User: The target is acyl carrier protein from Aliiroseovarius: MTSISDQLRQFIAEETGMSDDEFQNDTQLFSEGYIDSFTMTAVVAFIEETYEVDIPQSEITLENFDTIDNMTAFITRAKG

The starting binder is a nanobody, numbered sequentially along its chain: QVQLQQSGGGLVQAGGSLRLSCAASGRIDPGDDMGWFRQAPGKEREFVGGIFAEGGSITYADSVRGRFTISRDDAKATVYLQMNSLKPEDTAVYYCATIPLVVDGDTLYFNVIWGQGTQVTVSS

This is the structural model for those sequences.
Amino acid sequence: MTSISDQLRQFIAEETGMSDDEFQNDTQLFSEGYIDSFTMTAVVAFIEETYEVDIPQSEITLENFDTIDNMTAFITRAKG
Amino acid sequence: QVQLQQSGGGLVQAGGSLRLSCAASGRIDPGDDMGWFRQAPGKEREFVGGIFAEGGSITYADSVRGRFTISRDDAKATVYLQMNSLKPEDTAVYYCATIPLVVDGDTLYFNVIWGQGTQVTVSS
């Protein structure tokens, strides 16, 4: 069974071409330049479709989305 | 509030070409990144290519590099996706997006505005 964090890692690695050892779950992906706004947009779309959540624009912030850990916590809260 | 209107899709045989358009109904903020995404049936929405606001550089997904070209006409507030050498695996709904990056205090927001989607079908 694949965790939310593992699913996010897999998607981000595929989207960017990074290998698994180039980032960690606490890497500040956007702030430190590992991903760009297009990748962030793809991740948000992936999360909405995969976990069947509707993410308000006001929640698409670095606090919620800069790390895989932040994303995982957000998804867990959104699913309730 | 900006709205994006897409046009130009349709049915084409493999090896053919299509040009997609994405016109803004209002002013596009010069600070907005603009991109193209696509979603095939049963698959996740994936990035195709985009134009960065800062510097104006253009990037493409590996699957379309060399075949697709992005351009914009600032006077018409329109972004184009020229698709050449089309393959059946390019079949998807294509979406354009603007991605305003908004700063409010210490918070950075990724406000994404999507177009309505345009079907592209490539027959073998």

Reply: Every structure and binding outcome here comes from prediction, not from measurement.

User: The first round edits the binder with G50F, L108T and N111Q. Claim: this variant and the starting design bind about equally. True or false?

Reply: False; the variant is predicted to bind far worse, with no reliable placement on the target. Originally, L108 in CDR3 rests against target F30 and L62 and shares a backbone hydrogen bond with L62. G50 in CDR2 grazes target F38, and N111 grazes target Q57. Threonine may cover the hydrophobic patch poorly, or phenylalanine may crowd F38, but the edits cannot be separated.

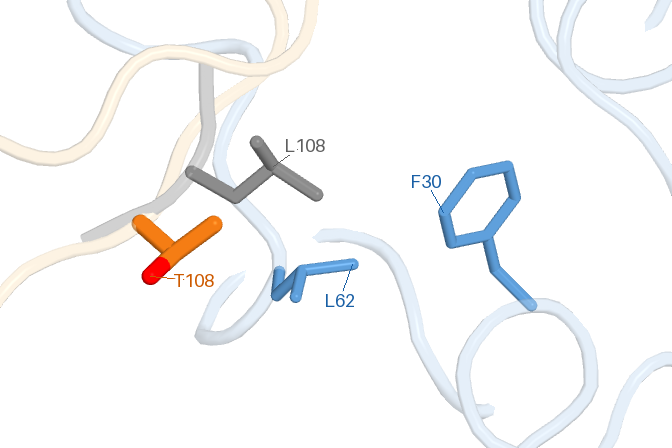
L108T beside target F30 and L62, with the old side chain gray, the new one orange and target residues blue. Here and below, any dashes link polar atoms that lie close in one sampled model; the description keeps to bonds found in a majority of the models.

User: What would you expect from D33W with G50S?

Reply: Expect much weaker binding; the model finds no convincing arrangement. D33 in CDR1 normally hydrogen-bonds to target S37 and lies against target F38. Tryptophan cannot mimic that small acidic group, and serine adds a side chain near F38, so either could be responsible. The starting design stays.

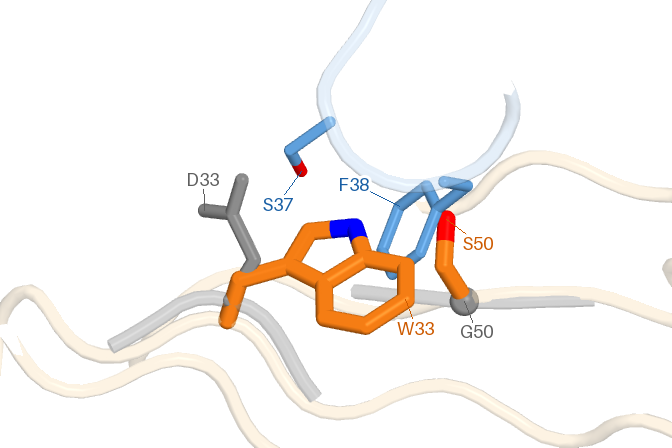
D33W and G50S near target S37 and F38, with the variant laid onto the earlier design's pose.

User: What do Y109H and V112S do to the strength of the complex?

Reply: They weaken it in the prediction. Y109 in CDR3 lies against target S58 and T61, whereas histidine only brushes target I60. V112 contacts target T41 and makes a backbone hydrogen bond to target Q57, whereas serine just skims both. The smaller, more polar side chains seem to loosen CDR3's hold, and neither is kept.

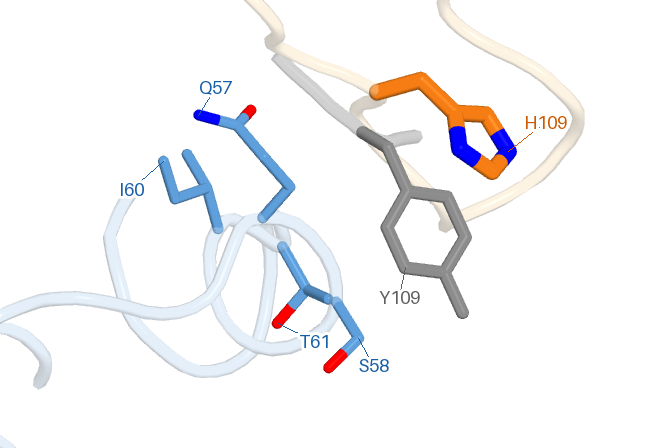
Y109H with target Q57, S58, I60 and T61.

User: Claim: the G55D variant and the starting design bind about equally. True or false?

Reply: False; the variant is predicted to bind better. Neither glycine nor aspartate at this CDR2 position makes lasting contact with the target, so the contacts do not explain the gain. G55D is carried forward in the best design so far.

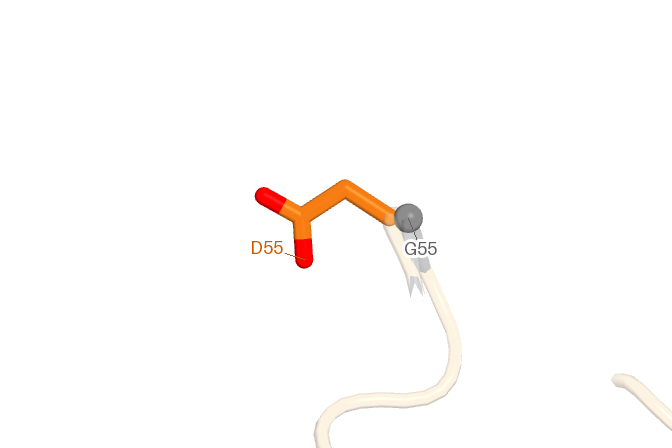
G55D, with no target residue close enough to be drawn.

User: What would you expect from adding G50D, I51L and F110W?

Reply: Expect far weaker binding, with no dependable docking. F110 in CDR3 normally nestles among target F30, S37, M40, I60 and L62, with a backbone hydrogen bond to I60. Tryptophan may be too large for that mostly hydrophobic pocket. However, G50 and I51 both sit at the edge of target F38, and a charge there could also hurt. All are dropped.

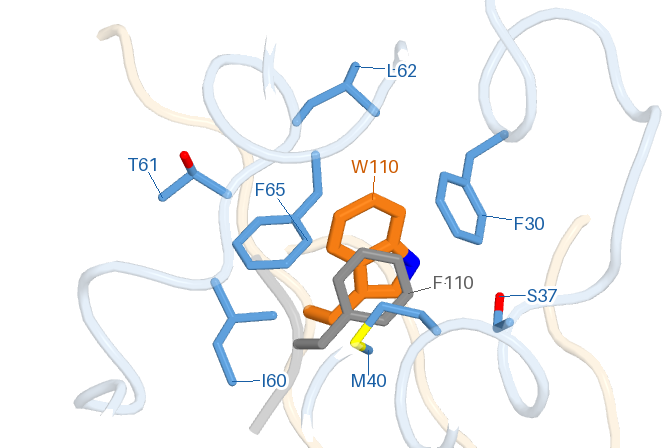
F110W among target F30, S37, M40, I60, T61, L62 and F65.

User: What do G50D, I99V and Y109W do to the complex?

Reply: They weaken it greatly in the model, which cannot settle on a binding mode. Beforehand, I99 in CDR3 touches target S37 and F38, and Y109 touches target T61. No edit is isolated, but every variant replacing G50 has fared badly, which suggests little room beside F38. These edits are discarded too.

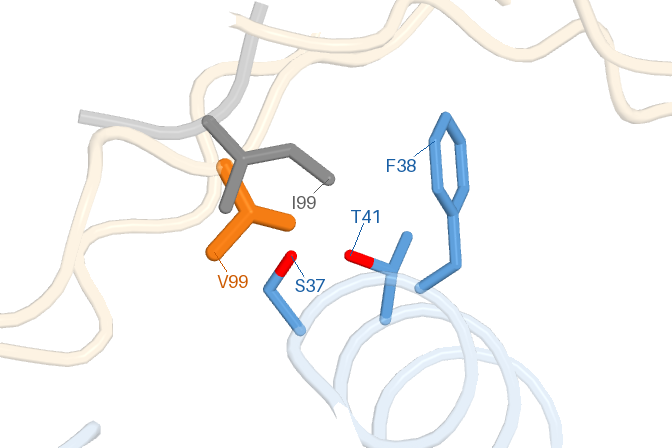
I99V near target S37, F38 and T41.

User: Claim: the V112I variant and the best design so far bind about equally. True or false?

Reply: True, the predictions are about equal. Isoleucine keeps the contact with target T41 and the backbone hydrogen bond to target Q57, and its extra carbon reaches hydrophobic target V44 and I60. Meanwhile, binder T59 loses target F38 and binder I99 loses target S37, perhaps offsetting that. The edit is not adopted this round.

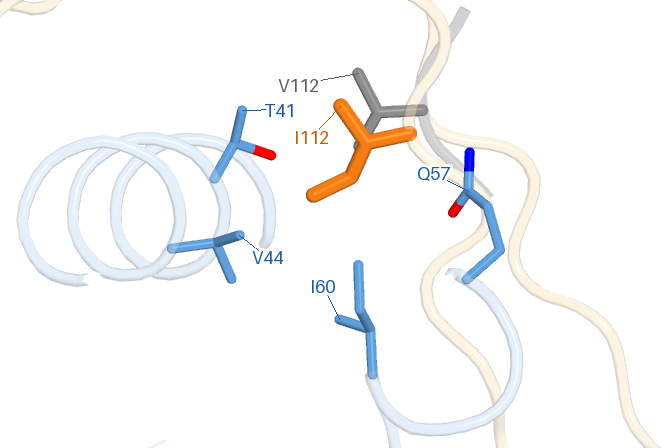
V112I with target T41, V44, Q57 and I60.

User: What would you expect from Y109D with F110R?

Reply: Expect much weaker binding, with no trustworthy modelled complex. Aspartate removes the ring lying on target T61, and arginine brings a charge to the site formed by target F30, M40, I60 and L62. Burying a charge is generally costly, so F110R is a plausible cause, though it is not tested alone. Both are set aside.

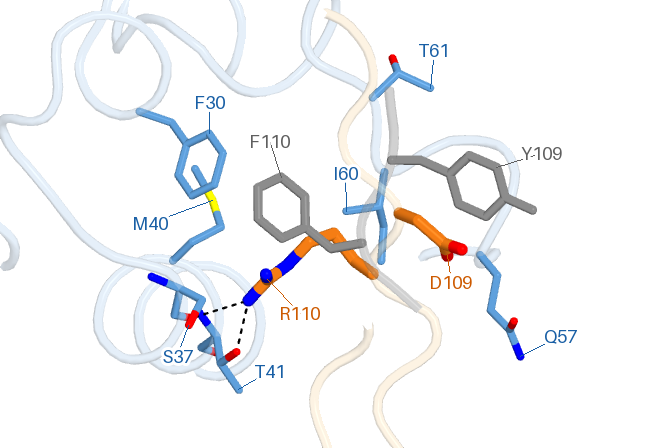
F110R and Y109D with target F30, S37, M40, T41, Q57, I60 and T61.

User: What do F52G, L101Q and T107F do to the complex?

Reply: They weaken it sharply in the prediction. F52 in CDR2 lies against target D36 and F38, while glycine hardly reaches F38. In CDR3, L101 contacts target F30, while glutamine only grazes F30 and S37. Position 107 trades target T61 for target E63. Binder F37 and T59 also lose target F38. The combined loss of nonpolar contact may explain the drop, and nothing is kept.

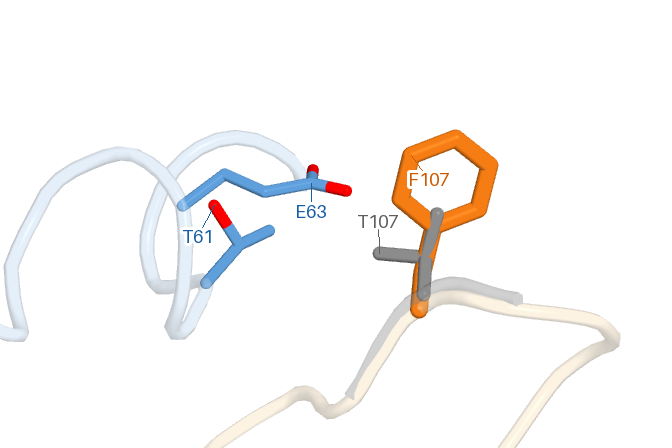
T107F near target T61 and E63.

User: Claim: a variant with M34T, I99V and V112I binds about as well as the best design so far. True or false?

Reply: False; it is predicted to bind better, and all three edits are carried forward. Position 34 in CDR1 grazes target F38 before and after. V99 keeps target S37 but lets go of F38, and I112 again reaches target V44 and I60. Binder Y109 gains target S58 and binder N111 hydrogen-bonds to target Q57, while binder T59 loses F38 and binder F110 loses S37. Since V112I alone makes little difference, the gain probably involves the other edits or the combination.

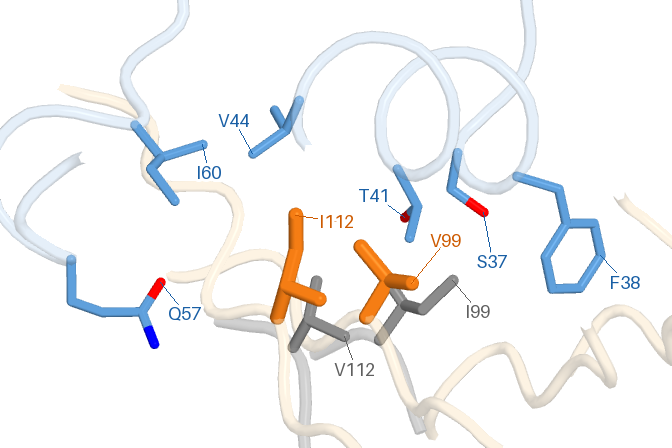
V112I and I99V with target S37, F38, T41, V44, Q57 and I60.

User: What would you expect from D33M with I112V?

Reply: Expect far weaker binding; the prediction yields no credible fit. Methionine cannot reproduce D33's hydrogen bond to target S37, and valine shortens the side chain that reaches target V44 and I60. Earlier designs accommodate V112, so D33M is the likelier cause. Neither edit stays.

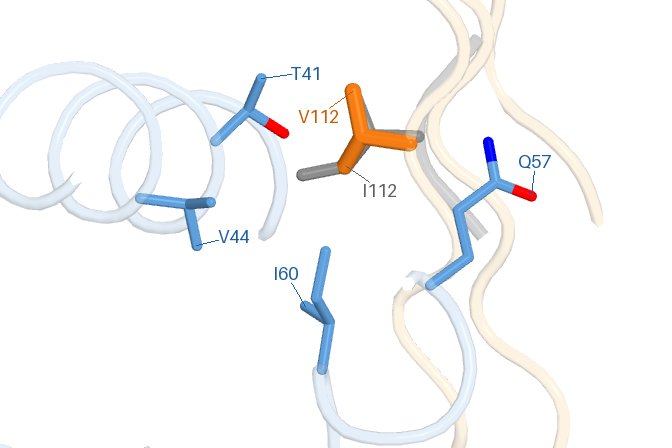
I112V with target T41, V44, Q57 and I60.

User: What does F52D do to the complex?

Reply: Nothing notable, according to the prediction. The ring's contacts with target D36 and F38 disappear and aspartate forms no lasting replacement, while framework E44 on the binder picks up target F11. The ring therefore seems dispensable here. The best design so far is unchanged.

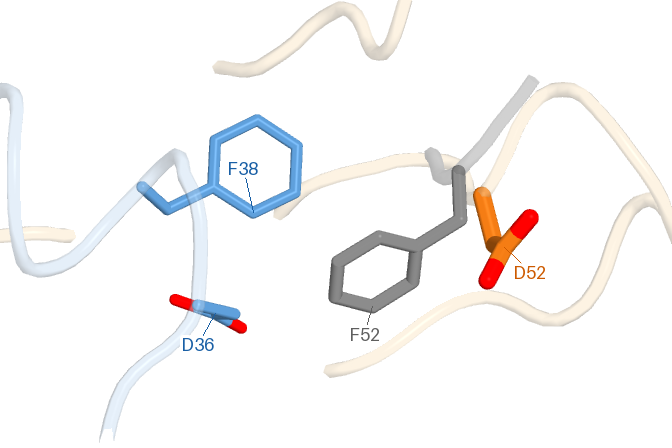
F52D near target D36 and F38.

User: Claim: the T107H variant and the best design so far bind about equally. True or false?

Reply: False; the variant is predicted to bind worse. Threonine sits against target T61, whereas histidine loses that contact and only brushes target E63. Phenylalanine here also leaves T61, so a compact side chain appears to fit better than a ring. T107 stays.

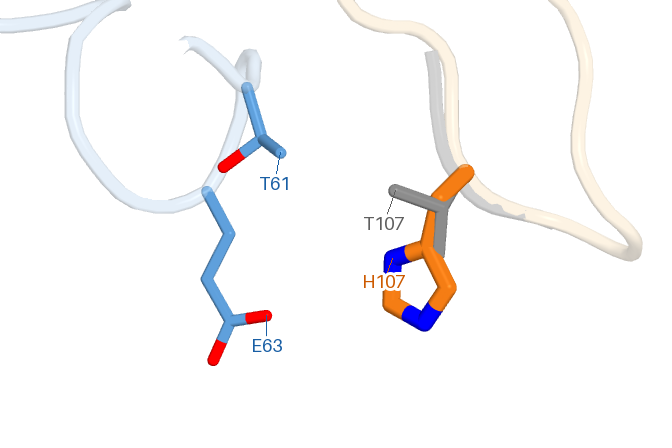
T107H near target T61 and E63.

User: What would you expect from V99F with F110V?

Reply: Expect much weaker binding, with the nanobody's placement left uncertain. V99 normally touches target S37, where phenylalanine may be too bulky. F110 contacts target F30, M40, I60, T61 and L62, a pocket that valine would probably underfill. Either could account for the loss, and both are rejected.

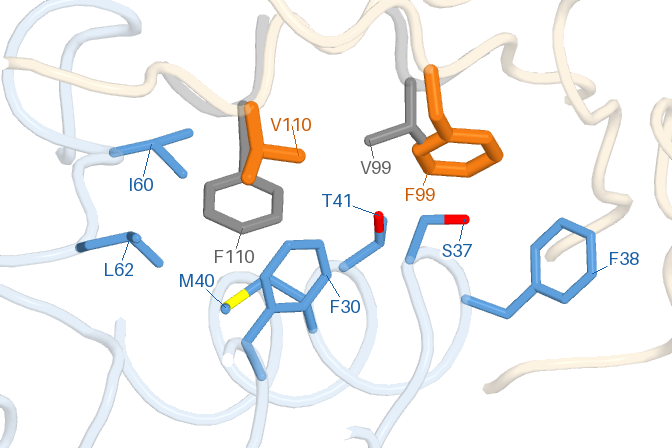
F110V and V99F with target F30, S37, F38, M40, T41, I60 and L62.

User: What do L108W, Y109E and I112L do to the complex?

Reply: They weaken it greatly in the model. W108 still touches target L62 but lacks leucine's backbone hydrogen bond to it. E109 merely skims target I60 and T61, where tyrosine rests on S58 and T61. L112 keeps isoleucine's contacts. Binder T107 loses target T61 and binder N111 loses its hydrogen bond to target Q57, although binder T59 and V99 gain target F38 and T41, respectively. Disruption around positions 108 and 109 seems the likeliest explanation. None is retained.

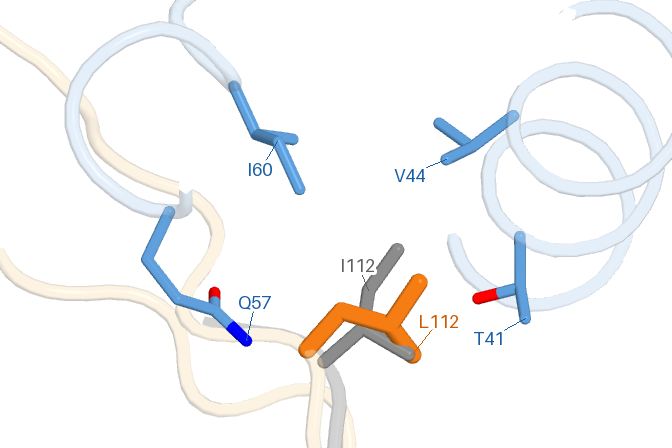
I112L with target T41, V44, Q57 and I60.

User: Claim: a variant with F52D and P100K binds about as well as the best design so far. True or false?

Reply: False; it is predicted to bind better, and both edits are kept. Position 52 again gives up target D36 and F38, and position 100 in CDR3 has no lasting target contact as proline or lysine. In the binder's framework, E44 gains target F11 and F47 gains a backbone hydrogen bond to target E15, while Y109 in CDR3 loses target S58. F52D alone is about neutral on the same design, so P100K appears to matter, alone or with D52. It may act indirectly by reshaping the loop.

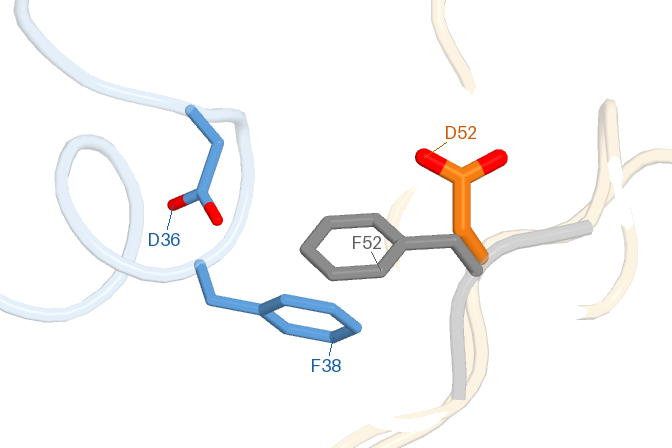
F52D beside target D36 and F38.

User: Which design is best overall?

Reply: The one carrying M34T, F52D, G55D, I99V, P100K and V112I, which has a confidently modelled interface and is predicted to bind far better than the start: QVQLQQSGGGLVQAGGSLRLSCAASGRIDPGDDTGWFRQAPGKEREFVGGIDAEDGSITYADSVRGRFTISRDDAKATVYLQMNSLKPEDTAVYYCATVKLVVDGDTLYFNIIWGQGTQVTVSS

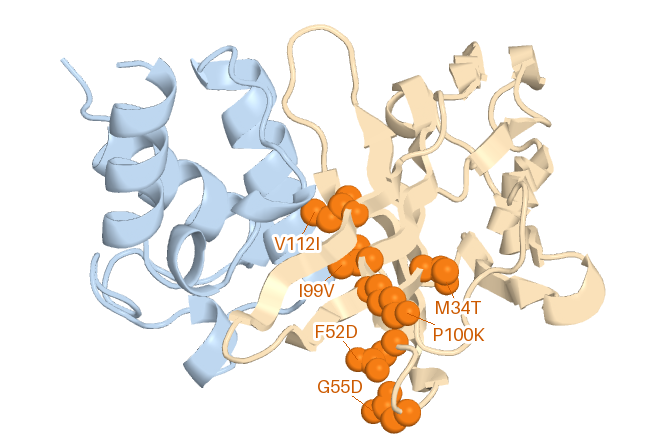
The whole final complex, with the target pale blue, the binder pale orange and side chains that differ from the start as orange spheres.

User: What does this target want from a binder?

Reply: The predictions favor a CDR3 that forms backbone hydrogen bonds with target Q57, I60 and L62 while covering the nearby hydrophobic surface. On the binder, that means phenylalanine at 110 among target F30, M40, I60 and L62, leucines at 101 and 108, compact threonine at 107 and tyrosine at 109. Valine or isoleucine suits both 99 and 112.

They also favor keeping binder D33 for its hydrogen bond to target S37, and glycine at 50. The binder's unedited framework contributes too: F37 and F47 meet target F38, W114 meets target T41, and Q39 hydrogen-bonds to target E49. Charged side chains are accommodated at binder positions 52, 55 and 100, where they make no lasting target contact.

The predictions argue against a ring at 107, replacing D33 or G50, resizing F110, and putting charge at 109 or 110. Only the warning at 107 rests on an isolated edit; the others are inferred from combinations.